The target is a SPOR domain-containing protein from the Terrabacteria group.

Target sequence: MIETVDDTTWFVKRSADASPEAIIDRFGGGFRLRRFSLAESRRTQHGVFVSADAAETAWWRLRQKAR

Starting binder: SEEEEELLEFLGLESKEDAVEMIASMLVSYLEEEGEEVSDSFVKKLMRKIDRNLEEYLKMQKEFEEAGEKGDFKEKMKKMLKKILNS

In silico complex, binder last:
């Protein structure tokens, strides 16, 4: 699920009471997906997408595939 | 290469494998929004092509991120997809 943080920022969470796993923000006309961390410098990027829903879908695909 | 490692660090990526997966994810998402169905076998072929020229695509991503609000996401995706499919 995605949780709105503000007009340009969303959290990706497993449930409403879970910690955020990813963060989505507006970037360059798209929606940037990064792994969540309290320290911004530690947020690893996982791409820019056409919508917040597309970014969330991409996040769960990454979590589903093992290395 | 040192250039690839610097690009990975700039983009906040932990490995080459993560970078290939990121680029593939963006392209698959872009294609699906255009109405295309994307098979798993196509994704695997795409990832192999990305891996063969990874530095080039990371440079394109870096340039897009440096452009910030002036960046054009859809133009970048079209150019990147064209380059990969012609590789």
């Amino acid at each position: 699920m995605i949780e709105t943080v503000d007009d340009t920022t969303w959290f990706v969470k497993r449930s409403a009471d879970a910690s955020p796993e990813a963060i989505i923000d507006r970037f360059g006309g798209g929606f940037r997906l990064r792994r969540f961390s309290l320290a911004e410098s530690r947020r690893t990027q996982h791409g820019v997408f056409v919508s917040a829903d597309a970014a969330e879908t991409a996040w769960w695909r990454l979590r589903q595939k093992a290395r | 290469s040192e250039e690839e490692e610097e690009l990975l660090e700039f983009l906040g990526l932990e490995s080459k494998e993560d970078a290939v997966e990121m680029i593939a994810s963006m392209l698959v998402s872009y294609l699906e929004e255009e109405g295309e169905e994307v098979s798993d076998s196509f994704v695997k072929k795409l990832m192999r092509k990305i891996d063969r020229n990874l530095e080039e695509y990371l440079k394109m991503q870096k340039e897009f991120e440096e452009a910030g609000e002036k960046g054009d996401f859809k133009e970048k995706m079209k150019k990147m997809l064209k380059k990969i499919l012609n590789s």

All structures and binding changes here are computed predictions, not measurements.

## Mutant 1

The binder's swaps are serine 29 to threonine (helix 2) and phenylalanine 73 to aspartate (helix 4). The starting design has no reliable placement on the target, so its contacts are unknown. The pair reduces predicted binding. The mutant cannot be placed either, which leaves the cause open, and the start remains the working design.

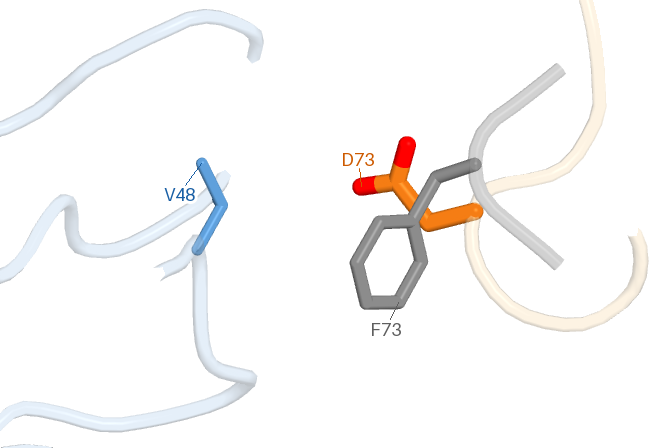
Phenylalanine 73 to aspartate near target Val48, with the old binder laid onto the new pose (old side chain gray, new orange, target blue). Only one of the repeated predictions is pictured each time, with dashes for its possible hydrogen bonds; the text counts only contacts that most of the models share.

## Mutant 2

The swap is methionine 26 to phenylalanine, in helix 2, with no known contacts beforehand. The modelled interaction suffers. No dependable pose emerges to explain why, and Met26 stays.

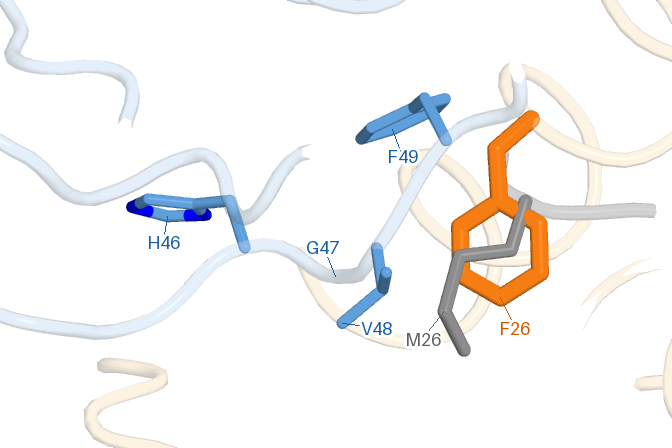
Methionine 26 to phenylalanine, with target His46 through Phe49.

## Mutant 3

Still without known contacts, helix 2 takes methionine 26 to glutamine and glutamate 33 to alanine. Predicted binding gets better, and this becomes the working design. A credible pose appears: Gln26 lies against target Gly47 and Phe49 and hydrogen-bonds to the Val48 backbone, while Ala33 grazes target Val50. The polar link may anchor the helix to this strand, though either swap could be responsible.

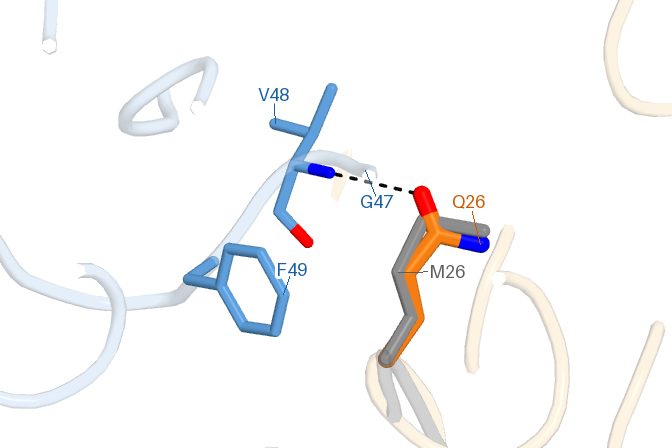
Methionine 26 to glutamine, with target Gly47, Val48 and Phe49.

## Mutant 4

Serine 29 to proline replaces a residue resting on target Phe49, and methionine 80 to leucine changes a helix 4 residue with no lasting contact. The binder is predicted to attach less firmly, so both are dropped. Its placement becomes uncertain, plausibly because proline disrupts helix 2.

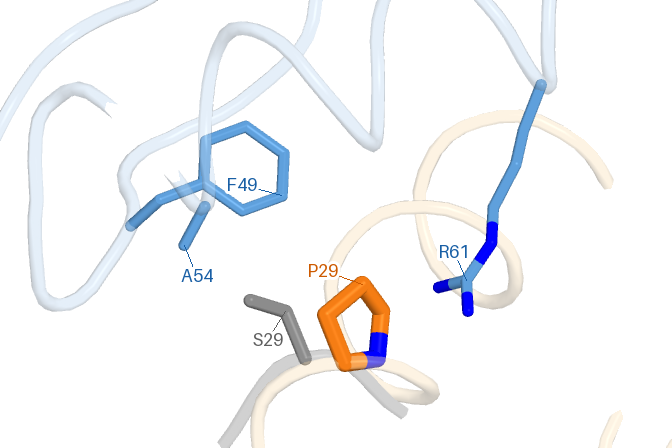
Serine 29 to proline, laid onto the earlier pose, with target Phe49, Ala54 and Arg61.

## Mutant 5

Leucine 11 to histidine (helix 1) and glutamine 61 to tyrosine (helix 3) both replace residues that brush target Gln45. Together they reduce expected binding and are discarded. Without a trustworthy pose, contacts cannot explain the loss.

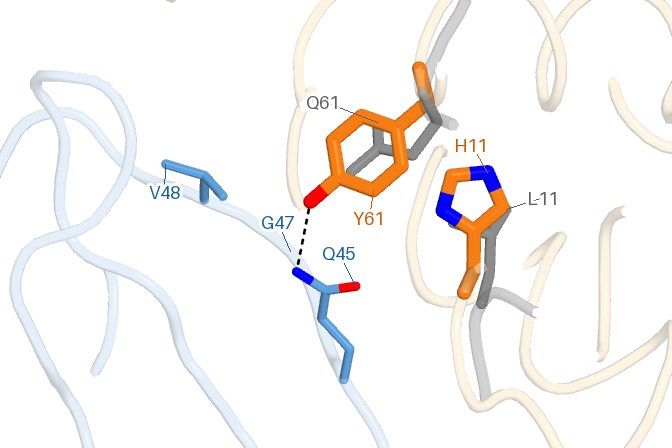
Glutamine 61 to tyrosine and leucine 11 to histidine, with target Gln45, Gly47 and Val48.

## Mutant 6

Aspartate 18 to tryptophan changes a helix 2 residue skimming target Arg67, and glutamine 26 to histidine replaces the partner of the target's Val48 backbone. The computed interaction suffers, and neither is kept. The docking is now unclear. Histidine may fail to reproduce the hydrogen bond, or tryptophan may be too bulky.

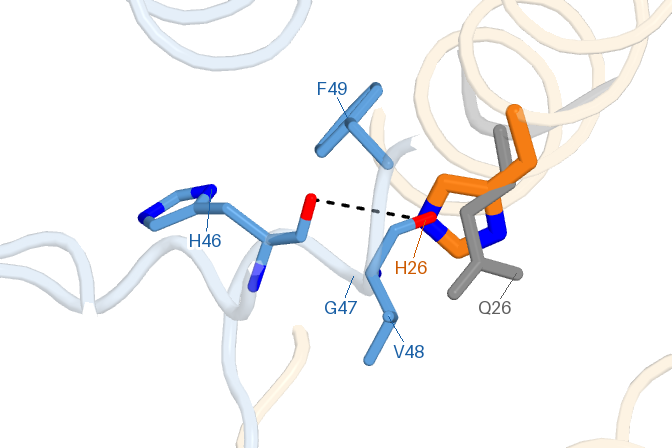
Glutamine 26 to histidine, with target His46 through Phe49.

## Mutant 7

The swaps are methionine 22 to tyrosine and phenylalanine 73 to leucine. Met22, in helix 2, lies along target Gln45, His46 and Gly47. Phe73 covers target Gly30 and Val48 through Val50, and its backbone bonds to Gly28. Predicted binding gets much worse, and both are rejected. No clear pose survives, perhaps because two packing sites change at once.

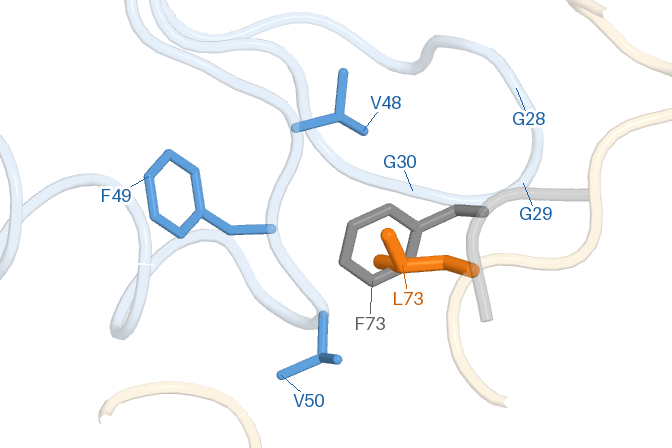
Phenylalanine 73 to leucine, with target Gly28 through Gly30 and Val48 through Val50.

## Mutant 8

Methionine 47 to glutamate changes a helix 3 residue with no persistent target contact. The binder is expected to attach about as firmly, and Met47 stays. Glu47 forms a salt bridge with target Lys65, whose benefit may be offset by the cost of shedding water.

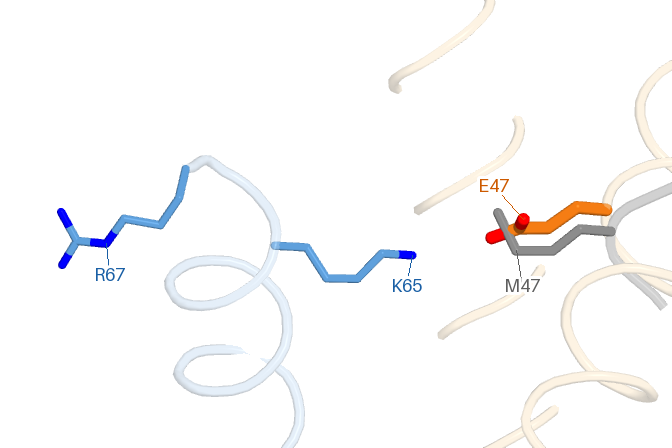
Methionine 47 to glutamate, with target Lys65 and Arg67.

## Mutant 9

Methionine 22 to tyrosine now comes alone, at the site facing target Gln45 through Gly47. It sharply reduces predicted binding and is discarded. This swap is enough to unsettle the pose. Flexible methionine probably fits against the strand where a rigid ring cannot.

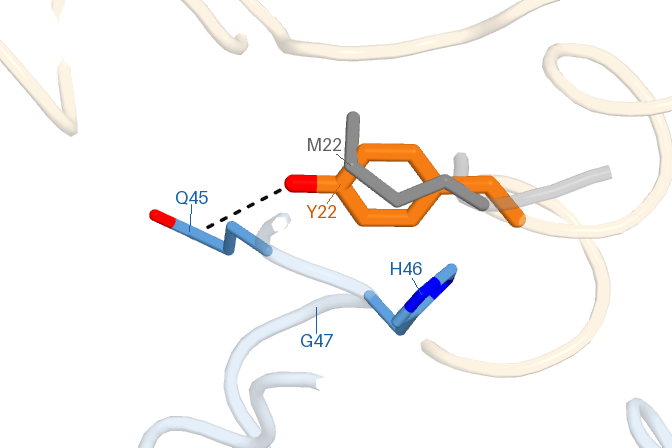
Methionine 22 to tyrosine, with target Gln45, His46 and Gly47.

## Mutant 10

Serine 25 to asparagine accompanies glutamine 26 to glutamate. Ser25 lightly touches target Phe49 and Ala58, while Gln26 engages target Gly47 through Phe49. The modelled interaction benefits, and both enter the working design. Asn25 grazes target Phe49 and Leu62, and Glu26 retains the Gly47 contact and Val48 hydrogen bond. Binder Tyr30 settles onto target Val50 as binder Glu65 leaves target Phe27. A small repositioning may explain the gain, which belongs to the pair.

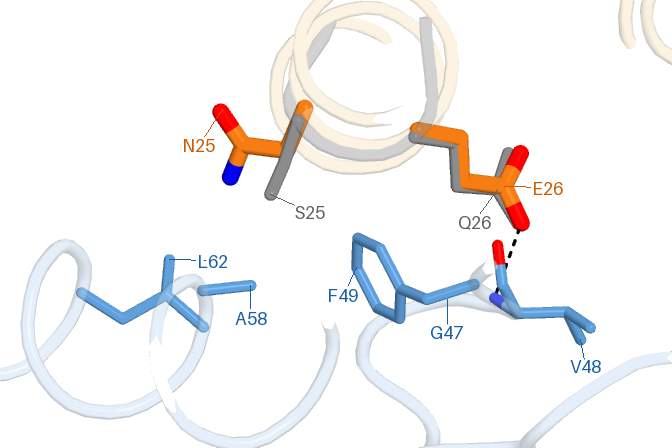
Glutamine 26 to glutamate and serine 25 to asparagine, with target Gly47 through Phe49, Ala58 and Leu62.

## Mutant 11

Glutamate 65 to phenylalanine replaces a helix 3 residue hydrogen-bonded to target Gln45. Predicted binding gets much better, and the swap is kept. Phe65 nestles against target Phe27, Gln45 and Val48. The binder's Leu11 backbone gains a bond to Gln45, while its Glu21 loses a salt bridge to target Lys65. Burying a largely nonpolar patch under the ring likely outweighs the lost polar contacts.

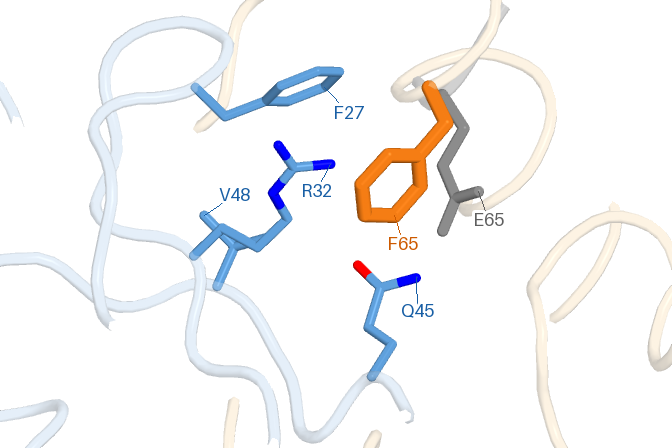
Glutamate 65 to phenylalanine, with target Phe27, Arg32, Gln45 and Val48.

## Mutant 12

Glutamate 26 to glutamine and serine 29 to glycine alter the residues meeting target Gly47, Val48 and Phe49. The binder is predicted to attach far less firmly, so neither stays. Gln26 preserves the hydrogen bond, but Gly29 only skims target Phe49 and Ala54. Binder Phe64 leaves target Phe27, and binder Phe73 loses its bond to target Gly28. Glycine may loosen the helix and its packing, though its effect is not isolated.

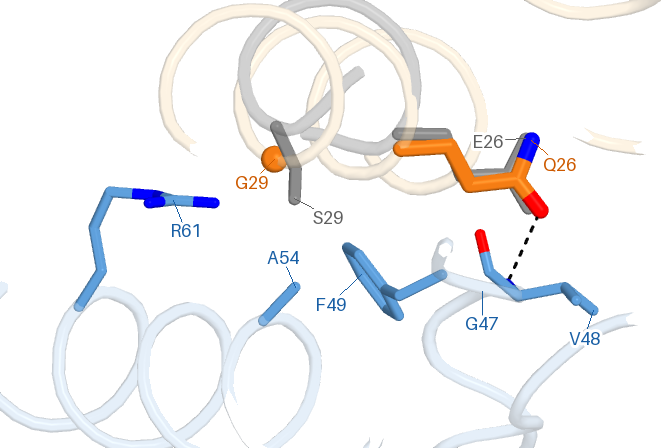
Glutamate 26 to glutamine and serine 29 to glycine, with target Gly47 through Phe49, Ala54 and Arg61.

## Mutant 13

Leucine 13 to valine trims a loop residue brushing target Gln45, and glutamate 66 to alanine changes a helix 3 residue without steady contact. The pair improves computed binding and is carried forward. Val13 still just brushes Gln45 and Ala66 gains no partner, so contacts do not explain this.

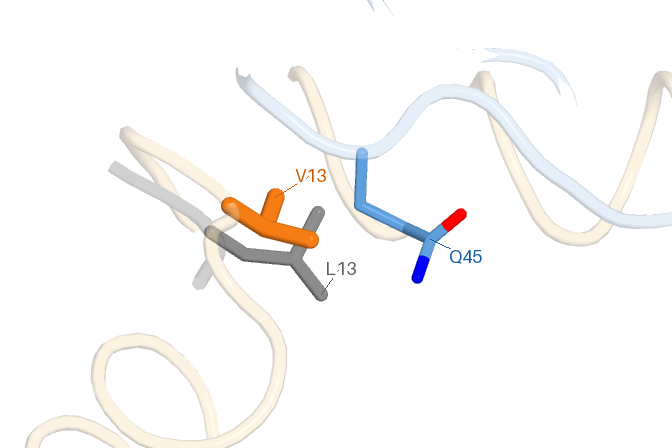
Leucine 13 to valine, with target Gln45.

## Mutant 14

Aspartate 72 to serine changes a loop residue grazing target Gly28. Phenylalanine 73 to alanine removes the ring covering target Gly29, Gly30 and Val48 through Val50. The predicted interaction suffers badly, and both are dropped. Ser72 still grazes Gly28, while Ala73 keeps only the backbone bond to it. Lost ring packing is the likelier cause.

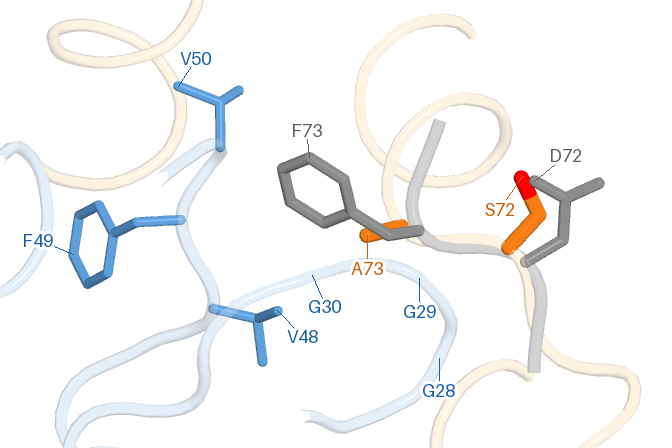
Phenylalanine 73 to alanine and aspartate 72 to serine, with target Gly28 through Gly30 and Val48 through Val50.

## Mutant 15

Phenylalanine 65 to glutamate takes the ring off target Phe27, Gln45 and Val48. Modelled binding gets much worse, so Phe65 stays. Glu65 still meets Phe27 and Gln45 and adds a salt bridge to target Arg32, but binder Gly12, Glu14 and Glu21 lose contacts. A charge pair seems a poor substitute for nonpolar burial here.

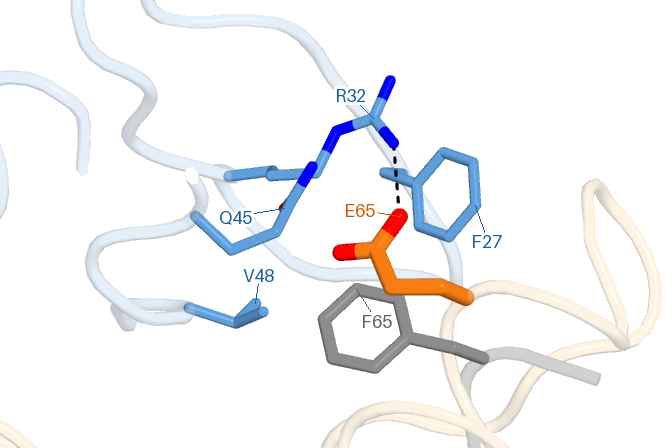
Phenylalanine 65 to glutamate, with target Phe27, Arg32, Gln45 and Val48.

## Mutant 16

Glutamate 21 to aspartate shortens a helix 2 residue now resting on target Leu62 and paired with Lys65. Valine 43 to isoleucine changes a helix 3 residue without stable contact. The binder should attach about as firmly by prediction, and the working design stands. Asp21 keeps the salt bridge but leaves Leu62, and Ile43 gains nothing, suggesting that this packing matters little.

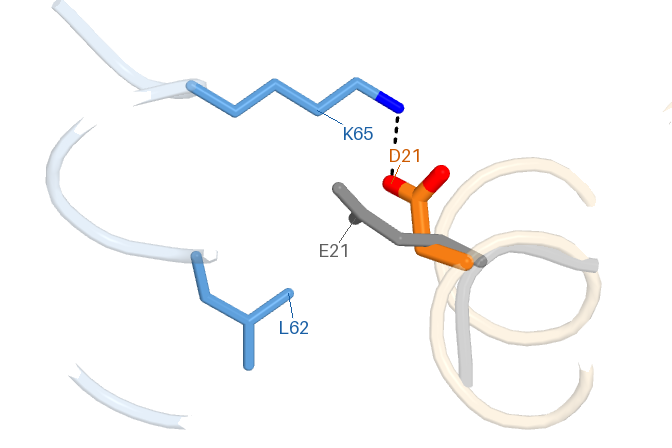
Glutamate 21 to aspartate, with target Leu62 and Lys65.

## Mutant 17

Asparagine 25 to glutamine lengthens a residue in light contact with target Phe49 and Leu62. It greatly reduces predicted binding and is rejected. Gln25 presses on target Ala58 and Arg61. Binder Glu26 and Phe65 gain contacts, but Gly12, Glu14 and Glu21 lose their holds on target Gln45, Thr44 and Leu62, respectively. The extra length may lever the binder out of position.

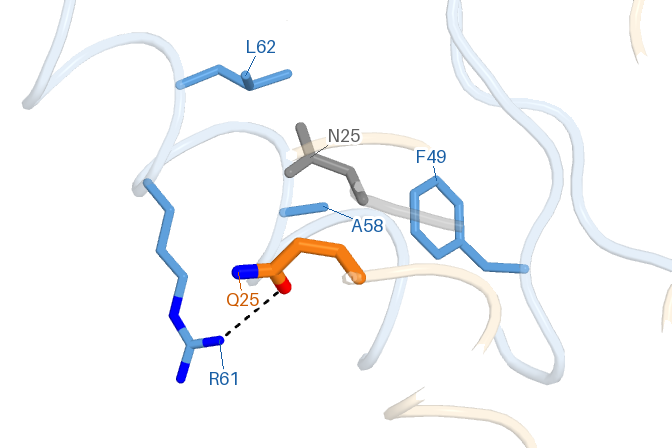
Asparagine 25 to glutamine, with target Phe49, Ala58, Arg61 and Leu62.

## Mutant 18

In helix 2, valine 28 to lysine replaces a residue grazing target Arg61, and serine 29 to glycine one resting on target Phe49. The computed interaction suffers heavily, and neither is kept. Lys28 puts positive charge beside Arg61, and Gly29 merely skims target Val50. Binder Glu32 loses its Arg61 salt bridge, and Glu26 and Tyr30 lose packing. Repulsion and a looser helix may both contribute.

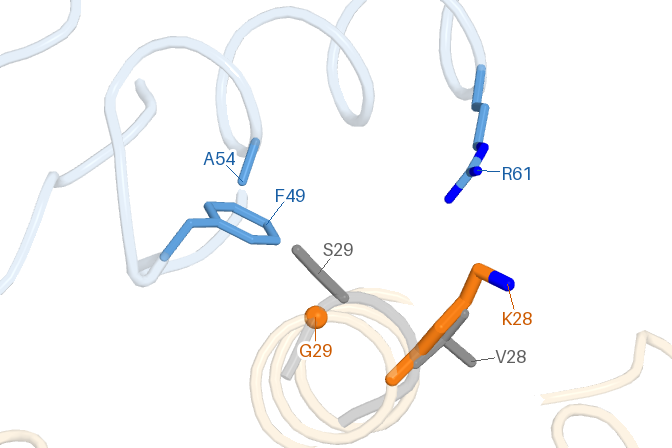
Serine 29 to glycine and valine 28 to lysine, with target Phe49, Ala54 and Arg61.

## What the target wants

Mutant 13 is the best design overall, with far better predicted binding than the start.

Its sequence: SEEEEELLEFLGVESKEDAVEMIANELVSYLEAEGEEVSDSFVKKLMRKIDRNLEEYLKMQKEFFAAGEKGDFKEKMKKMLKKILNS

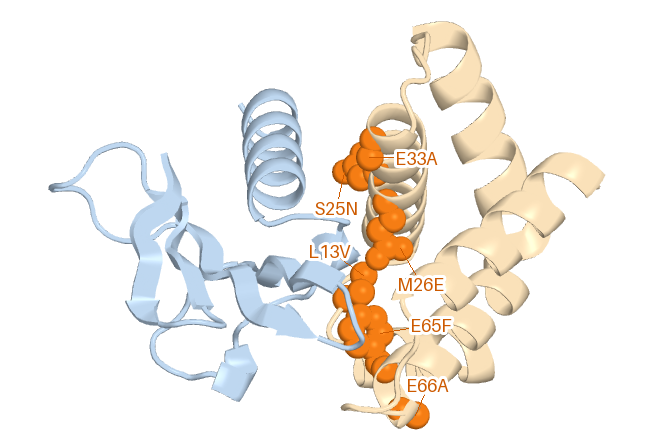
The whole complex, with the target pale blue, the binder pale orange and side chains differing from the start as orange spheres.

The predictions favor covering the target's Gln45 to Val50 stretch and neighboring Phe27 to Gly30. Binder positions 65 and 73 suit phenylalanine, with the clearest evidence at 65, and Phe64 packs alongside. In helix 2, they favor flexible methionine at 22, a compact residue at 25, glutamate or glutamine at 26 to bond to the target's Val48 backbone, and serine at 29 against target Phe49. Binder Tyr30 and Ala33 cover target Val50, while Glu21 and Glu32 pair with target Lys65 and Arg61.

The predictions disfavor tyrosine at 22, glutamine at 25, phenylalanine at 26 and glutamate at 65. Paired swaps also argue, less certainly, against glycine or proline at 29, lysine at 28 and removing the ring at 73. Preserving close packing appears to matter more than adding salt bridges.